# Mutating a nanobody against hydroxymyristoyl-ACP dehydratase

Target, hydroxymyristoyl-ACP dehydratase from Bacteroidaceae: MILRNNLYTVIRKEETSGGISYVIRLNPDHFIYEAHFPGEPVTPGVCILQLAQELLALEINEHLELKKIKNAKFTAVISPDQLTELTVAFPSIEIGKEEVACQCVISNIQLDLVYAKLSIICRKHERYEL

Starting nanobody, numbered sequentially: EVQLVESGGGLVQAGGSLGLSCSASGLTVSTNGMGWYRQAPGKQREFVARIRKGGSISYADTVKGRFTISRDNAKNTVYLQMNSLKPEDTAVYYCSSFGGNLEQYWGQGTLVTVSS

Predicted starting complex, target first:
């Protein structure tokens, strides 16, 4: 399942001296929040990893598959109900021949709050079919 | 055009009760999530309650056990029953619905004043 334009949407892209960032908003009415968890909606960590991988793929214009999670630190719960904008920052992207590695930080800049810090490796998927 | 219209606000004494309504047009409350938010003077707008399409309900911690969200699909209306009101519940209350491309619709708001 693709999460972009389903669980979240991209509001804008920002480019600074510190790298590329995407500002996104979660869909608080997404069906996943019916199950996770009644009365206390929480964005699952696997969805956070997938949205980071999807935004990385969008940024480099490649088809990517998550290969390895080098590190994933979740420091605050991402609840959808407050409707805050989230910043998904990529302070480093290392594009290799067959792999792409990145660091990704998910935060709310207005609240000075970090939700997650990720270090992942994705495999480039060679496209022979459309 | 989507329109959300809140009603039911007013002045109430602490410990009292008040019911709010949100009448929707241009969208269907049974197939969209509906939410209540509030904004006190000088503060940021904060989440109060949400009822999702599938019927799941969530509340802000500050209102749990005191407020109840519900909907009437035949009237295309969402309600917020507020009991055991406190002065800190004083705010403009907004009805909200989330659109297809994550665009959010807001009503104009209804003022609730809770006197001590």
């Amino acid at each position: 399942m693709i999460l972009r334009n389903n669980l979240y949407t991209v509001i804008r892209k920002e480019e600074t001296s510190g790298g590329i960032s995407y500002v996104i908003r979660l869909n608080p009415d997404h069906f996943i929040y019916e199950a996770h968890f009644p009365g206390e909606p929480v964005t699952p960590g696997v969805c956070i990893l997938q949205l980071a991988q999807e935004l990385l793929a969008l940024e480099i214009n490649e088809h990517l598959e998550l290969k390895k999670i080098k590190n994933a630190k979740f420091t605050a719960v991402i609840s959808p109900d407050q409707l805050t904008e989230l910043t998904v920052a990529f302070p480093s992207i290392e594009i290799g021949k067959e792999e792409v590695a990145c660091q990704c930080v998910i935060s709310n800049i207005q609240l000075d709050l970090v939700y997650a810090k990720l270090s992942i490796i994705c495999r480039k998927h060679e496209r022979y079919e459309l | 055009e989507v329109q959300l219209v809140e009603s039911g606000g007013g002045l109430v004494q602490a410990g009292g009760s008040l019911g709010l309504s949100c009448s929707a047009s241009g969208l269907t409350v049974s197939t969209n999530g509906m939410g209540w938010y509030r904004q006190a003077p000088g503060k940021q707008r904060e989440f109060v309650a949400r009822i999702r399409k599938g019927g799941s309900i969530s509340y802000a911690d500050t209102v749990k056990g005191r407020f109840t969200i519900s909907r009437d699909n035949a009237k295309n209306t969402v309600y917020l029953q507020m009991n055991s009101l406190k002065p800190e519940d004083t705010a403009v209350y907004y009805c909200s619905s989330f659109g297809g491309n994550l665009e959010q619709y807001w009503g104009q708001g209804t003022l609730v004043t809770v006197s001590s």

The structures and the effects of all mutations were inferred from computer predictions, not measured.

## Variant 1

Lys53 to Arg in CDR2, with Gly100 to Asp in CDR3, ranked worse than the starting design. Either basic side chain at 53 only grazed target Glu34, and position 100 had no lasting contact before or after, so the contacts did not explain the decline.

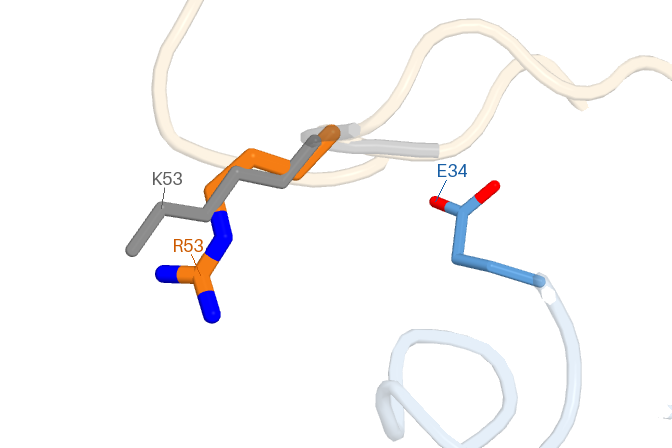
Binder Lys53 to Arg beside target Glu34, with the old side chain gray, the new one orange and the target's residues blue. Only one of the repeated predictions is pictured each time, with dashes for its possible hydrogen bonds; the description keeps to bonds found in a majority of the models.

## Variant 2

With Ser58 to Asp (CDR2) and Phe98 to Leu (CDR3), predicted binding was far weaker, and no reliable pose emerged. Ser58 had hydrogen-bonded to target Asp81, so an aspartate there probably set two negative charges against each other. Phe98 had rested on target Arg25, Pro28 and Leu83, a surface that leucine might cover less fully.

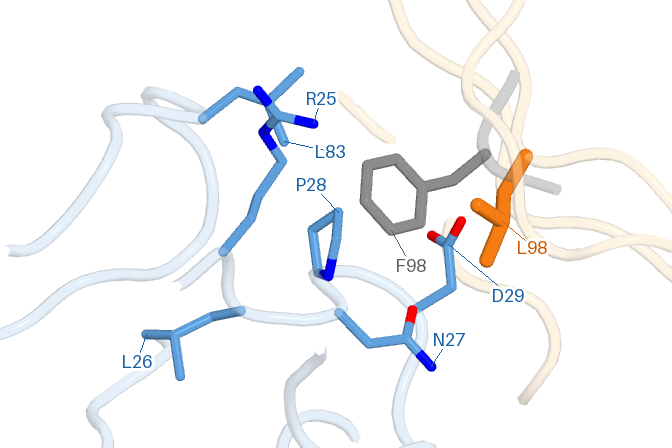
Binder Phe98 to Leu, overlaid on the earlier pose, near target Arg25, Pro28 and Leu83.

## Variant 3

Arg52 to Tyr (CDR2), Ser58 to His and Phe98 to Trp ranked far worse and left the binding mode uncertain. Arg52 had formed a salt bridge with target Asp81, hydrogen-bonded to the Pro28 backbone and packed against Tyr33, Glu34 and Pro41. Tyrosine lacked its charge, while the other two mutations added bulk at existing contacts.

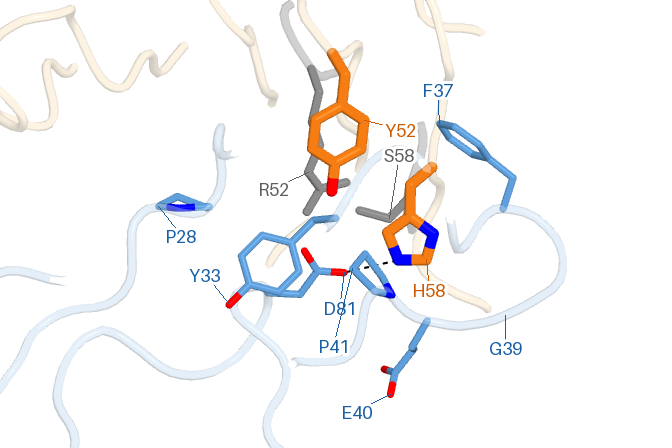
Binder Arg52 to Tyr and Ser58 to His among target Pro28, Tyr33, Pro41 and Asp81.

## Variant 4

The predicted effect of Lys53 to Leu, Ser56 to Gly, Ser58 to Asp and Leu102 to Ile was strongly negative, with no dependable placement. Binder Ser56 had contacted target Glu34, and Leu102 had lain against target Tyr8, Thr9 and Asn27. The aspartate near target Asp81 was again a suspect, though four simultaneous mutations obscured the cause.

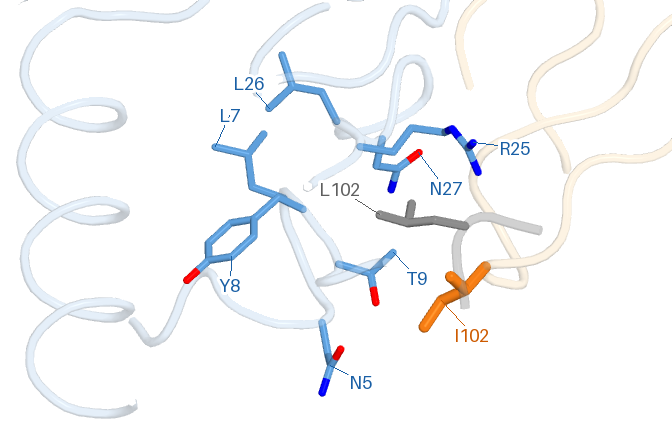
Binder Leu102 to Ile, superimposed on the earlier pose, near target Tyr8, Thr9 and Asn27.

## Variant 5

Three CDR3 mutations, Gly100 to Asp, Leu102 to Gly and Gln104 to Glu, increased predicted affinity and were carried forward as the running best. Where Gln104 had merely brushed target Leu83, Glu104 formed a salt bridge with target Arg25. Gly102 gave up most of the leucine's packing, and Asp100 lightly touched target Asn5, Asn6 and Asn27.

Elsewhere, the backbones of binder Lys53 and Phe98 gained hydrogen bonds to target Glu34 and Asp29, respectively. The new charge pair and a more flexible loop were both plausible contributors.

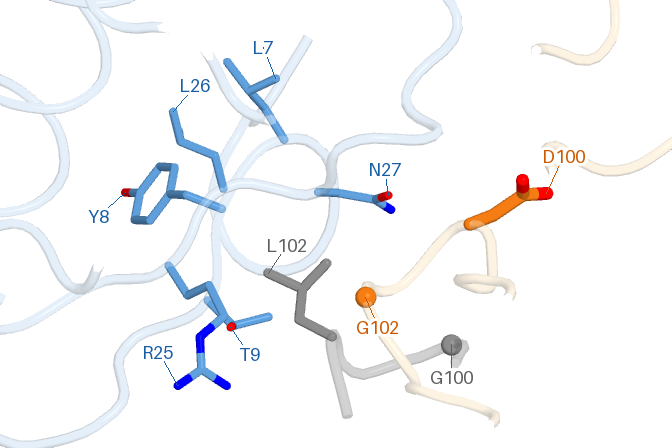
Binder Leu102 to Gly and Gly100 to Asp beside target Tyr8, Thr9, Arg25 and Asn27.

## Variant 6

Arg52 to Tyr, Phe98 to Leu, Asn101 to Ser and Gly102 to Glu ranked far worse than the running best, and the complex could not be modelled with confidence. Binder positions 101 and 102 had made only marginal contacts. The likelier causes were losing the Arg52 salt bridge to target Asp81 and the Phe98 ring against target Pro28, Asp29 and Leu83.

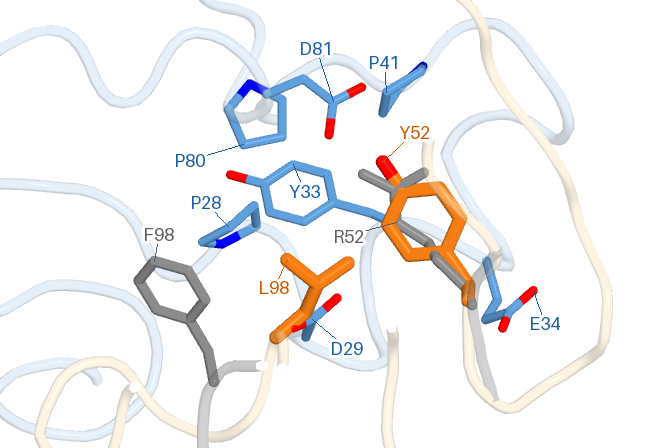
Binder Arg52 to Tyr and Phe98 to Leu, placed on the earlier pose, with target Pro28, Asp29 and Asp81.

## Variant 7

Predicted binding was essentially unchanged by Gly54 to Ser, Ser56 to Gly and Gly99 to Arg, so none was kept. Binder Ser54 added a hydrogen bond to target Glu34, while Gly56 lost its bond to that residue and its contact with target Pro38, possibly an even trade. Arg99 simply retained the glycine's backbone bond to target Asn27.

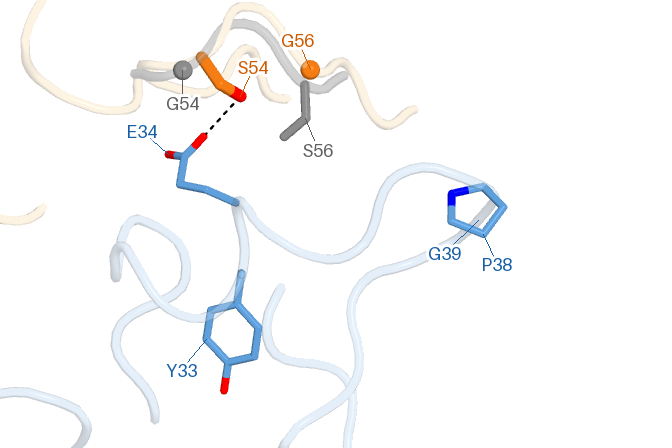
Binder Ser56 to Gly and Gly54 to Ser near target Glu34 and Pro38.

## Variant 8

Ser58 to Ala with Phe98 to Trp sharply decreased predicted affinity, yielding no trustworthy pose. Alanine removed the hydroxyl that had bonded to target Asp81, and tryptophan may have been too large for the space by target Pro28 and Leu83. Either could have been responsible.

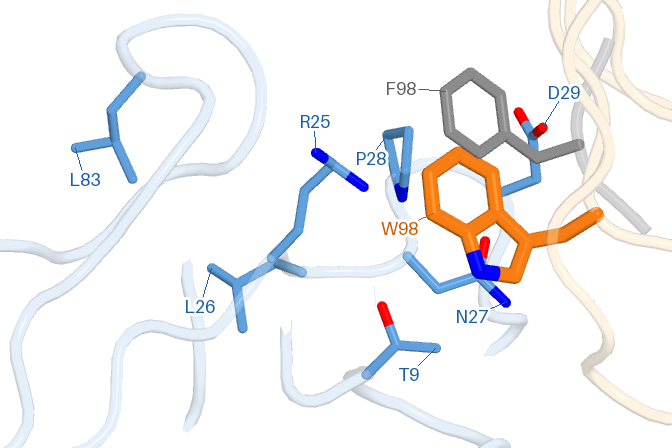
Binder Phe98 to Trp beside target Pro28, Asp29 and Leu83.

## Variant 9

Ser56 to Asn and Asn101 to Ser ranked about level with the running best, which stayed in place. Binder Asn56 hydrogen-bonded to the backbone of target Glu34 and still touched Pro38, so one small polar residue apparently stood in for another. Position 101 remained in glancing contact with target Asn5 and Thr9.

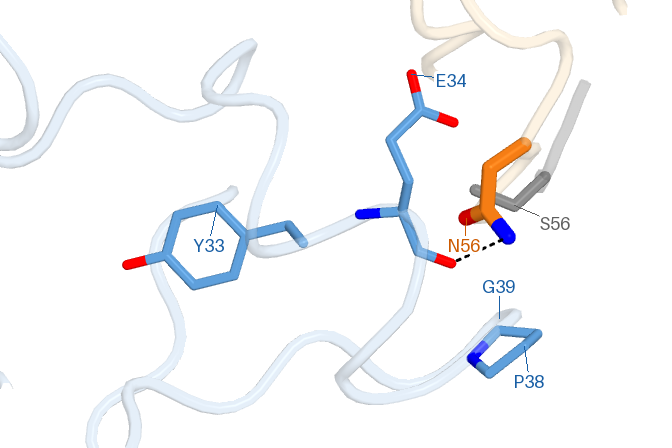
Binder Ser56 to Asn next to target Glu34 and Pro38.

## Variant 10

Combining Arg50 to Lys, Arg52 to Ile, Gly99 to Asn and Asp100 to Arg made predicted binding much weaker and the pose unreliable. In CDR2, Arg50 had bridged target Asp29 and Asp81, sharing the latter with Arg52. Lysine offered fewer hydrogen-bond donors and isoleucine no charge, which probably undid this network, although the CDR3 mutations could also have contributed.

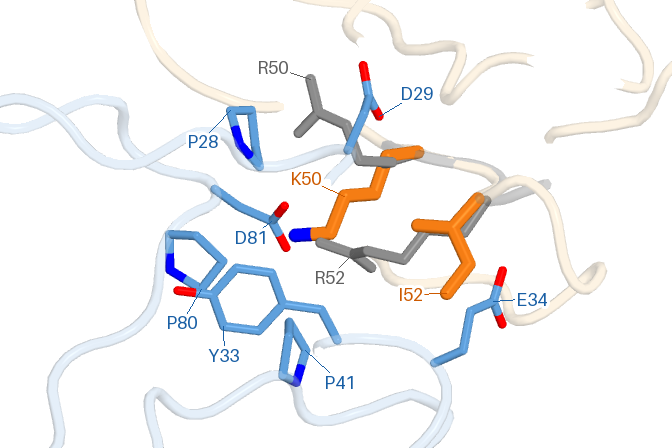
Binder Arg52 to Ile and Arg50 to Lys, overlaid on the earlier pose, near target Pro28, Asp29 and Asp81.

## Variant 11

For Ser97 to Gly and Asn101 to Ser, both in CDR3, the predicted effect was strongly negative. Their faint contacts disappeared, but so did others further away: binder Arg50 with target Asp29, Arg52 with target Tyr33, and the Lys53 backbone with target Glu34. New contacts, including a backbone bond from binder Gly33 to target Asp29, did not compensate.

Since Ser101 had been tolerated in variant 9, suspicion fell on Gly97, which may have loosened the base of the loop.

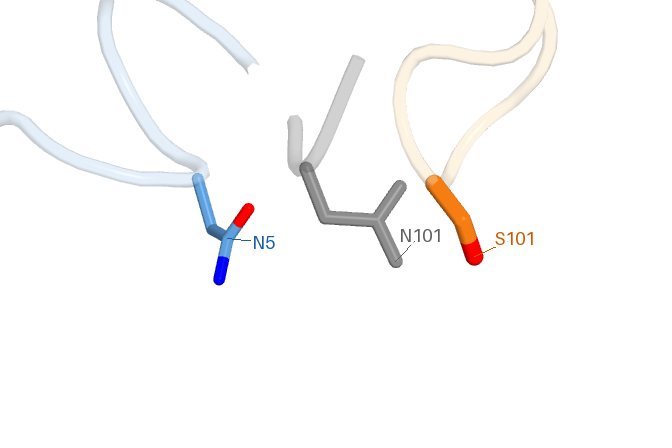
Binder Asn101 to Ser near target Asn5.

## Variant 12

Arg52 to Lys and Glu104 to Asp ranked far worse, with no convincing binding mode. Both preserved charge, but lysine lacked the flat, branched group with which arginine could engage target Asp81 and the Pro28 backbone together. The shorter aspartate may also have fallen short of target Arg25.

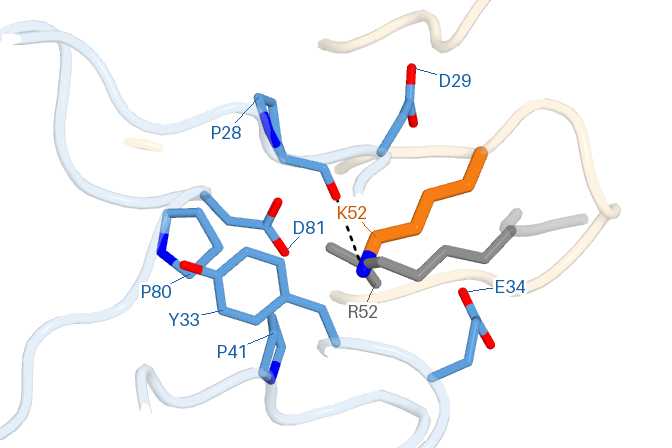
Binder Arg52 to Lys among target Pro28, Tyr33, Glu34 and Asp81.

## Variant 13

Phe98 to Tyr and Asn101 to Asp caused a large decrease in predicted affinity. Binder Tyr98 lay along target Arg25 to Pro28, giving up the phenylalanine's contacts with Asp29 and Leu83, and Asp101 made no stable contact. The Arg50 salt bridge to target Asp29 and framework Tyr37's packing against target Leu83 also vanished. The added hydroxyl may have displaced the ring, though its effect was not isolated.

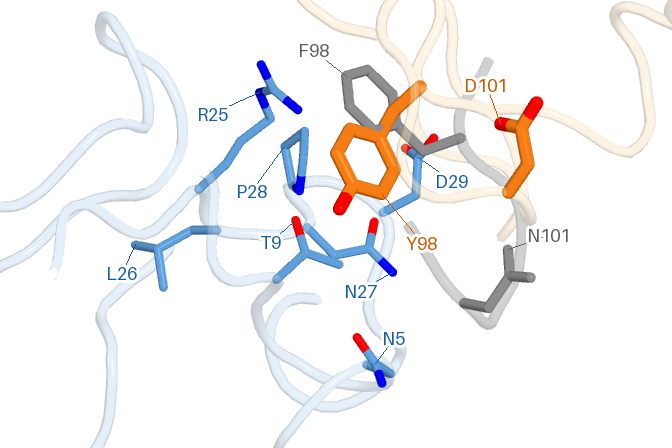
Binder Phe98 to Tyr and Asn101 to Asp with target Asn5, Arg25, Pro28 and Asp29.

## Variant 14

Predicted binding was weaker with Ser56 to Gly, Gly99 to Lys, Gly102 to Tyr and Glu103 to Gly. None of the new residues held a lasting contact, and the hydrogen bonds from binder 56 to target Glu34 and from 99 to target Asn27 were lost. Binder Phe98 also traded target Asp29 for Arg25 and Asn27, suggesting that CDR3 had shifted.

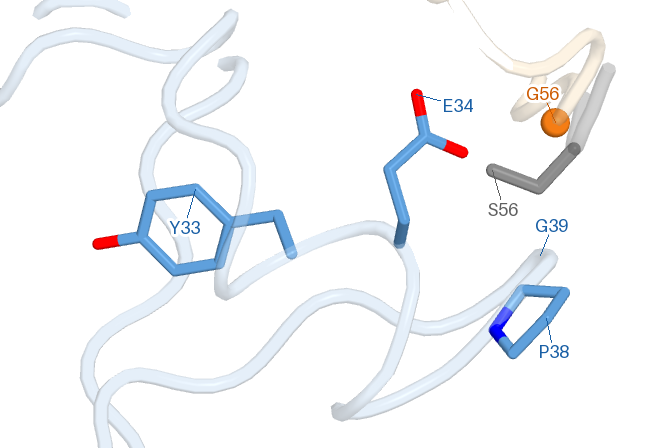
Binder Ser56 to Gly near target Glu34 and Pro38.

## Variant 15

Gly54 to Gln and Asp100 to Gly ranked better, and both entered the running best. Binder Gln54 kept the backbone bond to target Glu34 and added side-chain packing against it, while the backbone of framework Arg45 gained a bond to target Gln82. The light contacts at position 100 were unchanged, making the glutamine the more visible, though unproven, explanation.

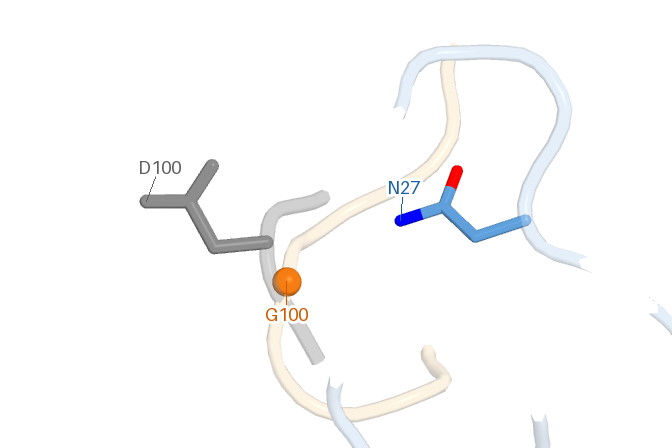
Binder Asp100 to Gly beside target Asn27.

## Variant 16

Gly33 to Tyr (CDR1), Arg52 to Phe, Ser56 to Val and Ser97 to Arg had a strongly negative predicted effect and gave no credible pose. Phenylalanine could not pair with target Asp81, and valine had no hydroxyl to offer target Glu34. Binder positions 33 and 97, both small residues skimming target Asp29, may also have lacked room for bulky replacements.

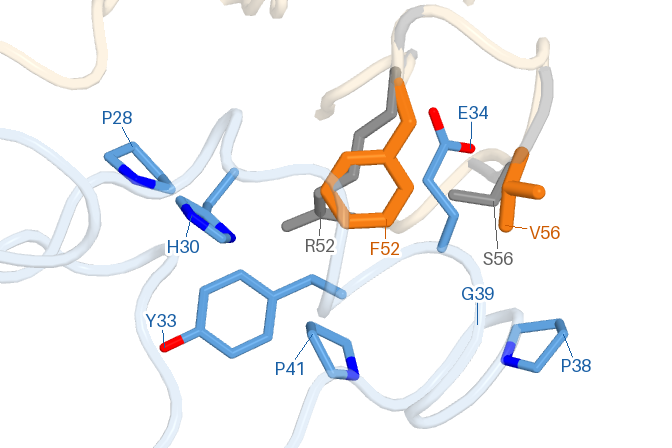
Binder Arg52 to Phe and Ser56 to Val, superimposed on the earlier pose, near target Pro28, Tyr33 and Glu34.

## Variant 17

Lys53 to Val, Gly100 to Asp, Asn101 to Tyr and Glu103 to Lys strengthened predicted binding and became the running best. Glancing contacts grew firmer: binder Asp100 hydrogen-bonded to target Asn6, and Tyr101 packed against target Asn5 while bonding to it backbone to backbone. Val53 kept the backbone bond to target Glu34, Ser56 lost one of its bonds to that residue, and position 103 stayed out of contact.

Asp100 had appeared in both better- and worse-ranked variants, so its value probably depended on the surrounding sequence.

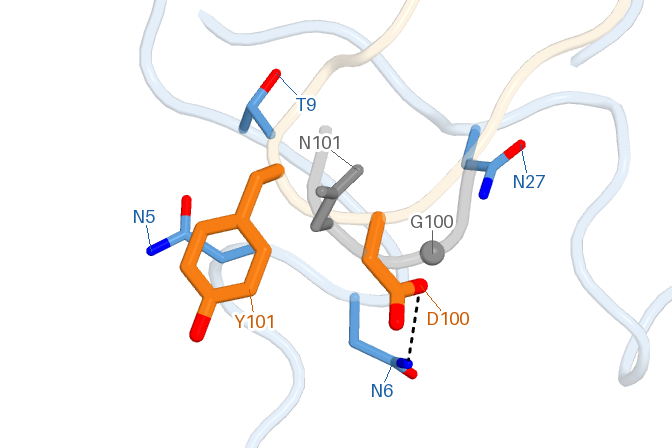
Binder Gly100 to Asp and Asn101 to Tyr beside target Asn5, Asn6, Thr9 and Asn27.

## What the predictions favored

Variant 17 was the overall best, ranking far better than the start, with a confidently predicted interface. It carried Val53, Gln54, Asp100, Tyr101, Gly102, Lys103 and Glu104.

Final nanobody: EVQLVESGGGLVQAGGSLGLSCSASGLTVSTNGMGWYRQAPGKQREFVARIRVQGSISYADTVKGRFTISRDNAKNTVYLQMNSLKPEDTAVYYCSSFGDYGKEYWGQGTLVTVSS

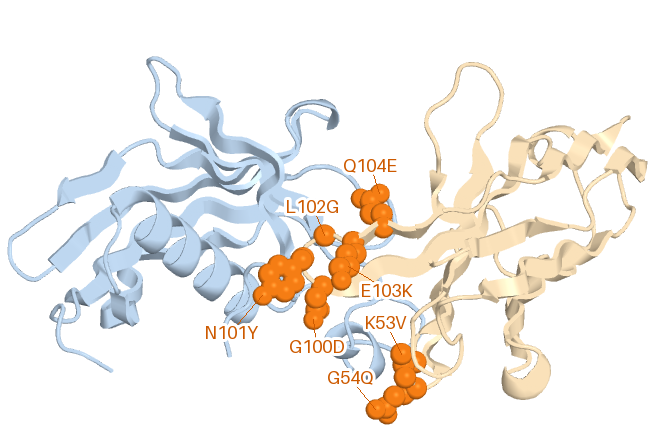
The final complex, with the target pale blue, the binder pale orange and side chains that differ from the start as orange spheres.

At the center, the predictions favored arginines at binder 50 and 52 facing target Asp29 and Asp81, a small hydroxyl at 58 for Asp81, and phenylalanine at 98 against target Pro28 and Leu83. Every variant that altered one of these ranked far worse, though each carried other mutations too. Framework Tyr37, Phe47 and Trp106 supplied aromatic packing along target Asp81 to Leu83, and Lys64 paired with target Glu40.

The gains came around the edges. The better-ranked designs placed glutamate at binder 104 opposite target Arg25, glycine at 102, glutamine at 54 against target Glu34, and aspartate and tyrosine at 100 and 101 beside target Asn6 and Asn5. Binder 53, 54 and 56 held Glu34 largely through their backbones and tolerated some variety.

The predictions argued against an acid at binder 58, replacing Ser97, changing the size or polarity of Phe98, and assuming that lysine could substitute for either central arginine.